# Nanobody variants against cold shock protein CspA

Target, cold shock protein CspA: MAHYTGTVKWFNNAKGYGFLGHDGGADVFVHYSSIQTEGYKTLKEGDEVTFDIIQGDKGPQADRVEMRHGKTPSSGRTLNSDGHSTELAG

Starting nanobody: QVQLVESGGGVVQPGRSLRLSCAASGFTGSWIYQGWYRQAPGKQRELVASIFSFEGIKNYADSVKGRFTISRDNSKNTMYLQMNSLKPEDTAVYYCARGDYDESNRYPTDEYWGQGTQVTVSS

Backbone model:
């Protein structure tokens, strides 16, 4: 059992599946049923996530997928002129 | 060329069963999902059931859970939908779909759809 941090490579919301990328190896299949976020079971390309990997017959599959908090709420607002403490967000 | 062909639709009375088949031919790629969708007159197409090549994950719409079963025979490259206890609200055109992916880079390649088969449940 290993814990990983990675990013959503792509996710098809209509069909509920995609792949996660990470530095430790091959991209990992993810199905929406493995997402642990309350009330919100979709992912977007570039989202940072944590997850476990289960090895199956067809290759690695994600389990216990969770969104990382460091990407969230406040960052998208700083676009006005940066250079402040908000930093080159971006 | 690649082809998905549905069969098994028809007109049946409520409470009866039908089994749909989706035969795939001409494919050389690896599939990652297959599914059944349906579209009733005046409504948007909706997912009915799907199966993924990873761990054989299966999903069903709430309206069909316990009544419909999706399955696949890999040796025949054919997917099935067993529909039991049919209701008038199951009346729709049923489409099979298949998504392929490139195993080496884990990106989707193509998505394919059948022409559809009519299921009509009425007395």
């Amino acid at each position: 059992m290993a814990h990983y941090t990675g990013t959503v490579k792509w996710f098809n919301n209509a069909k509920g599946y995609g792949f996660l990328g990470h530095d430790g190896g091959a991209d990992v299949f993810v199905h929406y049923s493995s997402i642990q976020t309350e009330g919100y079971k979709t992912l977007k390309e570039g989202d940072e996530v944590t997850f476990d990997i289960i090895q199956g017959d067809k290759g690695p599959q994600a389990d216990r997928v969770e969104m990382r908090h460091g990407k969230t709420p406040s960052s998208g607002r700083t676009l006005n002129s940066d250079g402040h403490s908000t930093e080159l967000a971006g | 060329q690649v082809q998905l062909v549905e069969s098994g639709g028809g007109v049946v009375q409520p409470g009866r069963s039908l089994r749909l088949s989706c035969a795939a031919s001409g494919f050389t790629g690896s599939w990652i999902y297959q599914g059944w969708y349906r579209q009733a007159p005046g409504k948007q197409r909706e997912l009915v059931a799907s199966i993924f090549s990873f761990e054989g994950i299966k999903n069903y719409a709430d309206s069909v859970k316990g009544r419909f079963t999706i399955s696949r025979d890999n040796s025949k490259n054919t997917m099935y939908l067993q529909m039991n206890s049919l209701k008038p609200e199951d009346t729709a055109v049923y489409y099979c779909a298949r998504g392929d992916y490139d195993e080496s880079n884990r990106y989707p390649t193509d998505e394919y759809w059948g022409q559809g088969t009519q299921v009509t449940v009425s007395s």

All structures and binding outcomes described here were predicted by computation, and none was measured.

## Step 1: S53E+P108Y

The binder's S53, in CDR2, grazed target K58, while P108, in CDR3, rested on target W10. Replacing both was computed to be strongly unfavorable. No reliable binding pose emerged, so the cause was unclear, and the start remained the running best.

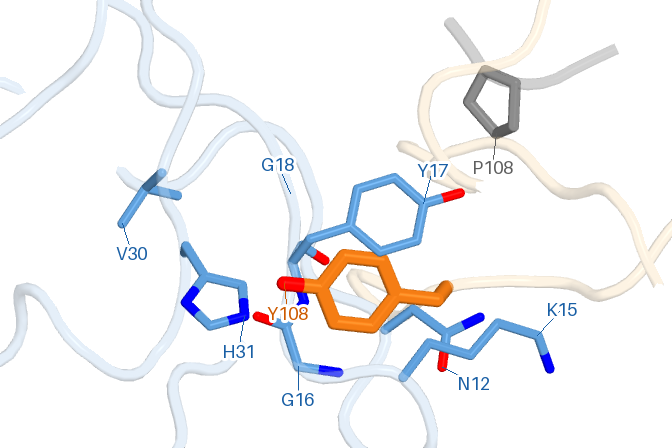
P108Y overlaid on the starting pose near target K15, Y17 and H31, with the old side chain gray, the new orange and target residues blue. Dashes in these pictures mark polar contacts in a single prediction; some don't hold up in repeat predictions, and the text doesn't count them.

## Step 2: E55S+Y107R+P108V

Binder E55 lay against target Q61, Y107 against K9 and W10, and P108 against W10. The computed effect was highly unfavorable. The variant could not be placed with confidence, perhaps because two neighbors of target W10 changed at once.

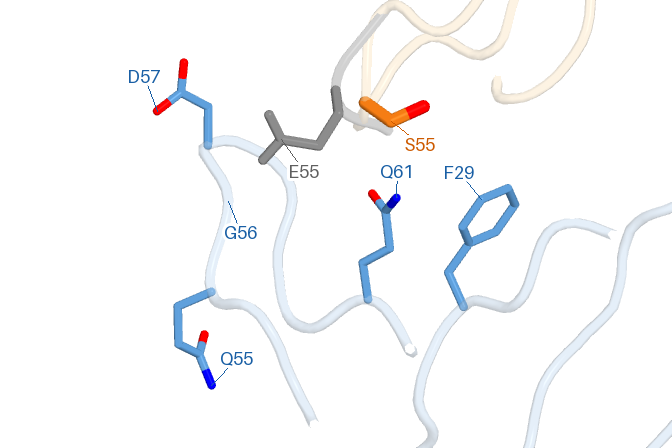
E55S overlaid on the starting pose near target G56, D57 and Q61.

## Step 3: I32L+Y33K

In CDR1, I32 sat on the target's aromatic Y17, F19 and F29, and Y33 met target K15 and Y17. This pair was predicted to be very unfavorable and gave no dependable pose. A lysine beside target K15 may have introduced charge repulsion.

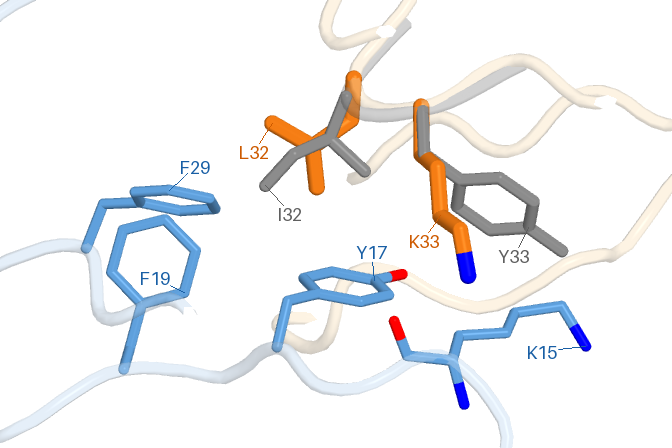
I32L+Y33K overlaid on the starting pose beside target K15, Y17, F19 and F29.

## Step 4: R106S+Y107I

In CDR3, R106 made a backbone hydrogen bond to target W10 and touched F19 and D27, while Y107 covered target K9 and W10. The change was computed to be favorable, and the variant became the running best.

S106 kept arginine's contacts and added a hydrogen bond to target D27, whereas I107 only brushed W10. Target K58 also gained packing from binder S53 and a salt bridge from E103. These gains plausibly outweighed the lost tyrosine packing.

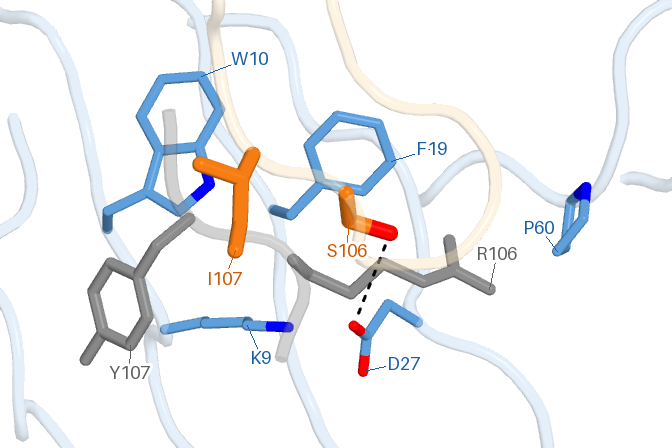
R106S+Y107I with target K9, W10, F19 and D27.

## Step 5: S53Q+S106M

Binder S53 now leaned on target K58, and S106 engaged W10, F19 and D27. Lengthening both was computed to be sharply unfavorable. No trustworthy pose resulted, though methionine lacks the hydroxyl that probably suited the carboxylate of target D27.

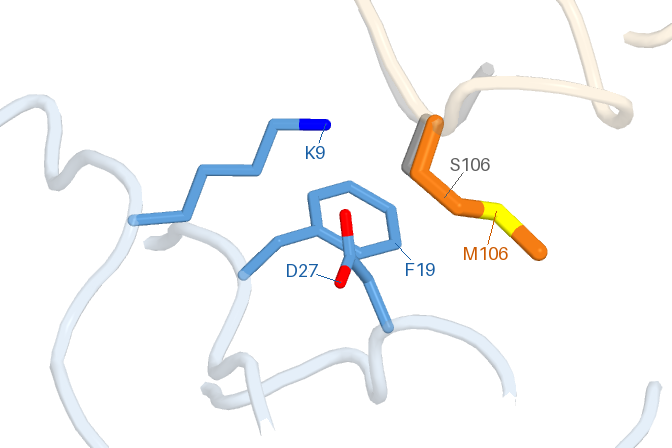
S106M with target K9, F19 and D27.

## Step 6: Y33F+E111R

Target K15 was held by packing from binder Y33 and a salt bridge from E111 in CDR3. The prediction was strongly unfavorable, with no convincing pose. Reversing the charge opposite a lysine was a likely cause, although the lost tyrosine hydroxyl could also have mattered.

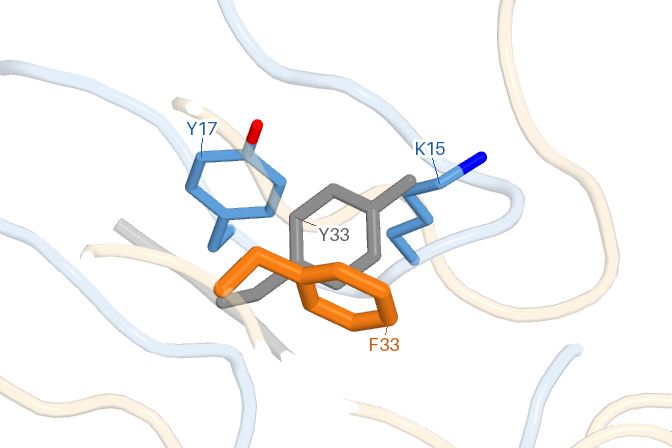
Y33F overlaid on the earlier pose beside target K15 and Y17.

## Step 7: E55Y+N59L+E103D

Binder E55 touched target G56 and Q61, N59 skimmed H31 and Y32, and E103 paired with K58. Together the mutations were computed to be highly unfavorable. The modelled complex was too uncertain to show why.

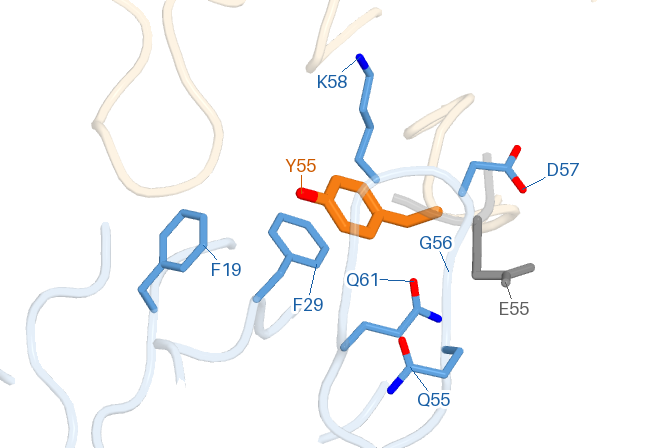
E55Y with target G56, K58 and Q61.

## Step 8: Y33E+E55V+E103W

These binder positions contacted target K15, G56 with Q61, and K58, respectively. Their replacement came out as very unfavorable in the prediction, leaving no credible pose. Tryptophan could not have kept the salt bridge to target K58, which may have contributed.

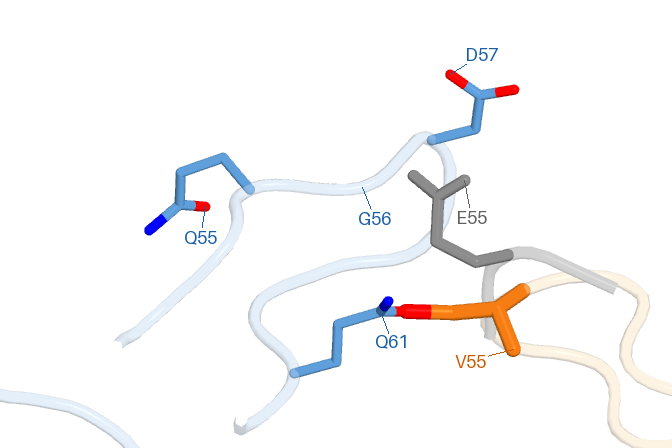
E55V with target Q55, G56, D57 and Q61.

## Step 9: S53E+E55H+Y101W

Binder S53 rested on target K58, E55 on G56 and Q61, and the CDR3 residue Y101 on F19 and K58. The combination was computed to be strongly unfavorable. Added bulk near target K58 may have been hard to fit, but no reliable pose was available to confirm it.

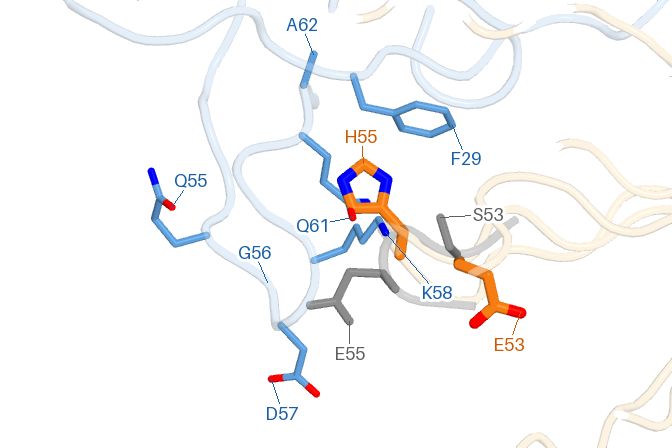
S53E+E55H overlaid on the earlier pose near target G56, K58 and Q61.

## Step 10: E55G+N105T+I107Y

Binder E55 lay on target G56 and Q61, N105 made a backbone hydrogen bond to K9, and I107 hardly reached W10. A favorable computed result made this variant the running best.

G55 formed a backbone hydrogen bond to target Q61, T105 kept the bond to K9, and the restored Y107 again covered K9 and W10. Glycine's flexibility may have let CDR2 settle closer, but the returning aromatic ring could equally explain the gain.

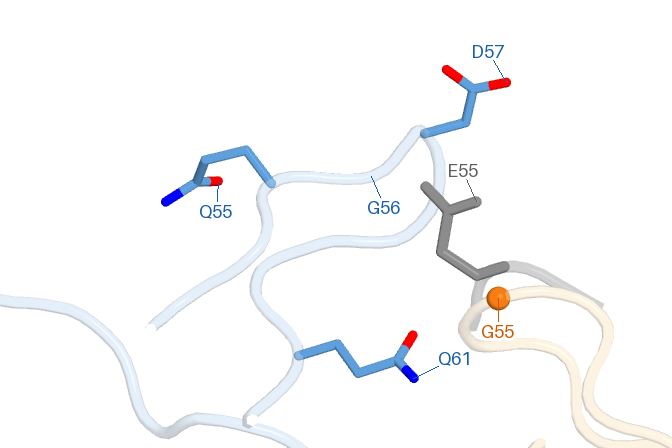
E55G with target Q55, G56, D57 and Q61.

## Step 11: S53R+F54Y+G55V

In CDR2, S53 touched target K58, F54 nestled against F19, F29, K58 and G59, and G55 bonded to Q61. Mutating all three was predicted to be heavily unfavorable.

R53 and Y54 kept the packing, with Y54 also reaching target P60, but V55 lost the bond to Q61. Binder E103 lost its salt bridge to K58 too. The extra packing apparently could not replace these polar links.

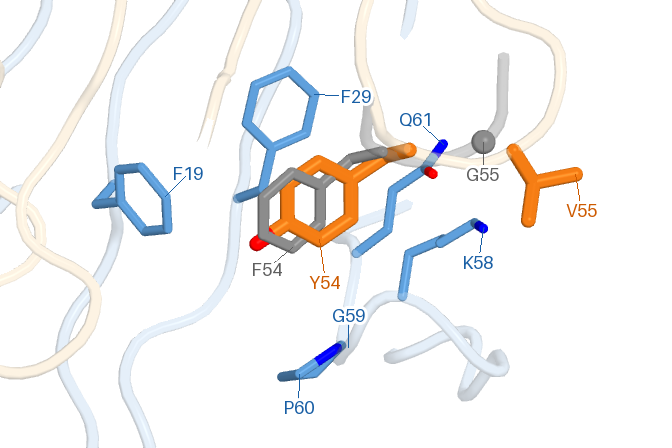
F54Y+G55V with target F19, F29, K58, P60 and Q61.

## Step 12: S53Q+Y101W

Binder S53 and Y101 both met target K58, and Y101 also touched F19. The computed outcome was very unfavorable, and the binding pose was unresolved. As in step 9, both side chains grew, suggesting limited room at one or both sites.

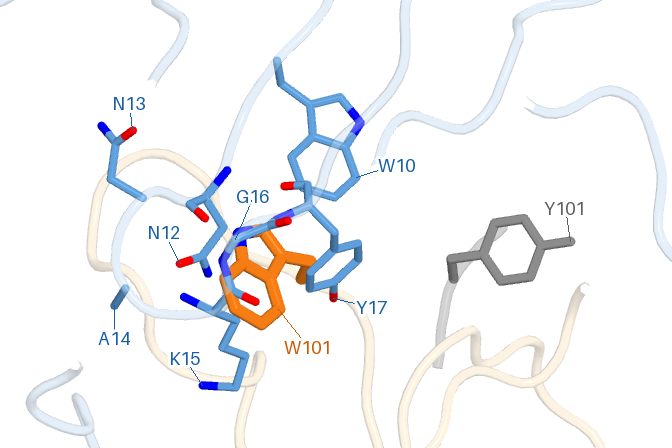
Y101W overlaid on the earlier pose near target W10, K15 and Y17.

## Step 13: S30V+G99D

S30 in CDR1 only grazed target K58, and G99 in CDR3 had no consistent partner. The pair was computed to be favorable and was carried into the running best.

V30 remained peripheral, but D99 packed against target K15, formed a salt bridge with it and hydrogen-bonded to Y17. A carboxylate suits both the lysine's charge and the tyrosine's hydroxyl, offering a plausible explanation, although neither mutation was tested alone.

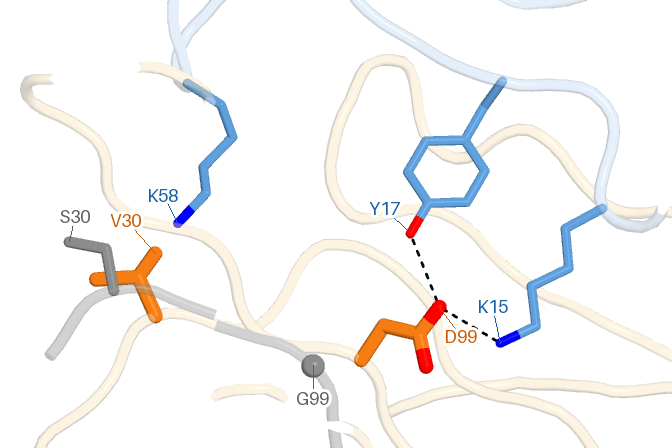
S30V+G99D with target K15, Y17 and K58.

## Step 14: I32V+Y33L+P108V

Binder I32 spanned target Y17, F19 and F29, Y33 met K15 and Y17, and P108 sat on W10. This set was computed to be strongly unfavorable.

L33 and V108 kept their partners, but V32 no longer reached target F19, and binder D99 stopped packing against K15. Smaller CDR1 side chains probably covered this surface less completely.

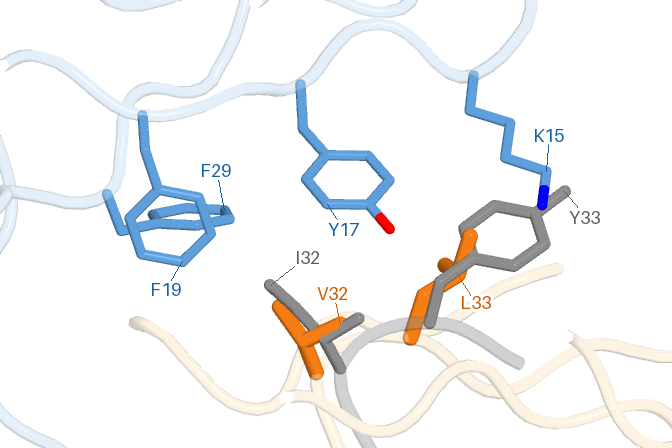
I32V+Y33L with target K15, Y17, F19 and F29.

## Step 15: S53D+F54M

Binder S53 contacted target K58, and F54 lay across F19, F29, K58 and G59. The prediction was unfavorable, though less severely than in step 14.

D53 touched target K58 without forming a salt bridge. M54 traded target F19 for Q61, and binder G55 lost its bond to Q61. A flat ring may have fitted this aromatic patch better than a flexible chain.

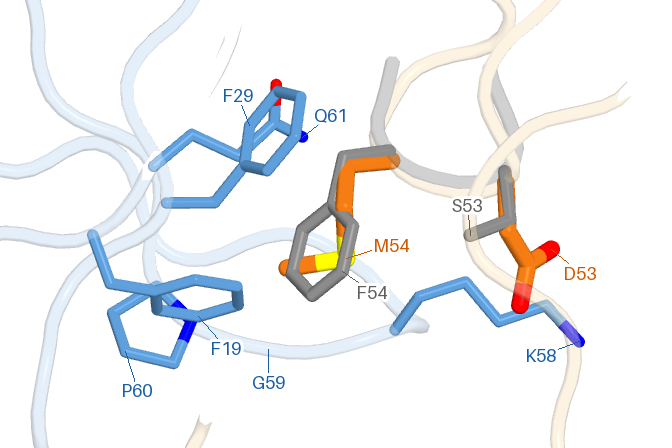
S53D+F54M with target F19, F29, K58 and Q61.

## Step 16: E103P+S104E

In the running best, neither E103 nor S104 of CDR3 now had a persistent target contact. Their mutation was computed to be about neutral and was not kept. The new residues also lacked steady contacts, consistent with a tolerant stretch of loop.

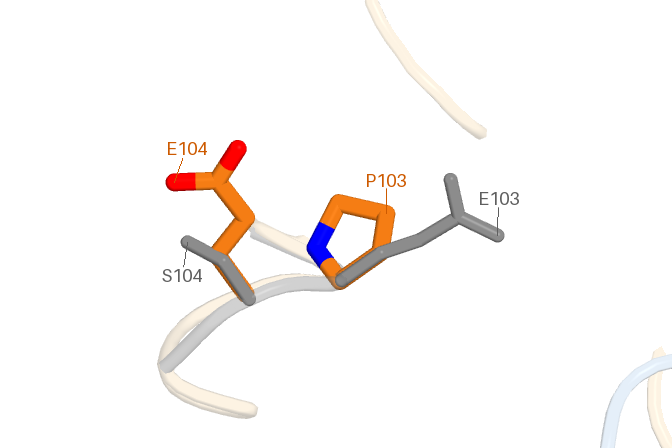
E103P+S104E, with no target residue near enough to draw.

## The resulting design

The best design came from step 13 and differed from the start by S30V+E55G+G99D+N105T+R106S. Its binding was computed to be far more favorable than the start's, with a confidently predicted interface.

Final nanobody: QVQLVESGGGVVQPGRSLRLSCAASGFTGVWIYQGWYRQAPGKQRELVASIFSFGGIKNYADSVKGRFTISRDNSKNTMYLQMNSLKPEDTAVYYCARDDYDESTSYPTDEYWGQGTQVTVSS

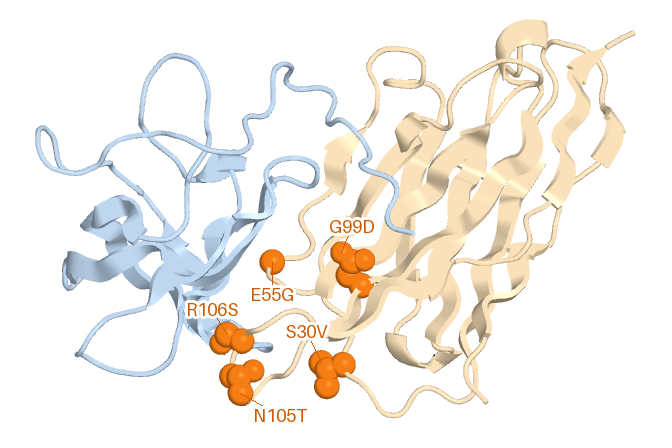
The final complex, with the target pale blue, the binder pale orange and side chains that differ from the start as orange spheres.

## What CspA wants from a binder

The predictions favored hydrophobic and aromatic cover for the target's rings: binder I32, F52, F54 and Y101 over the Y17, F19 and F29 patch, and binder Y107 and P108 on W10. Around this core, they favored acidic D99 and E111 with aromatic Y33 beside target K15, a small hydroxyl at binder 106 for target D27, and glycine at 55 for a backbone bond to target Q61.

They disfavored variants that enlarged binder S53, replaced I32, Y33, F54, Y101 or P108, or put positive charge near target K15. Because every step combined mutations, these preferences for individual positions remain inferences.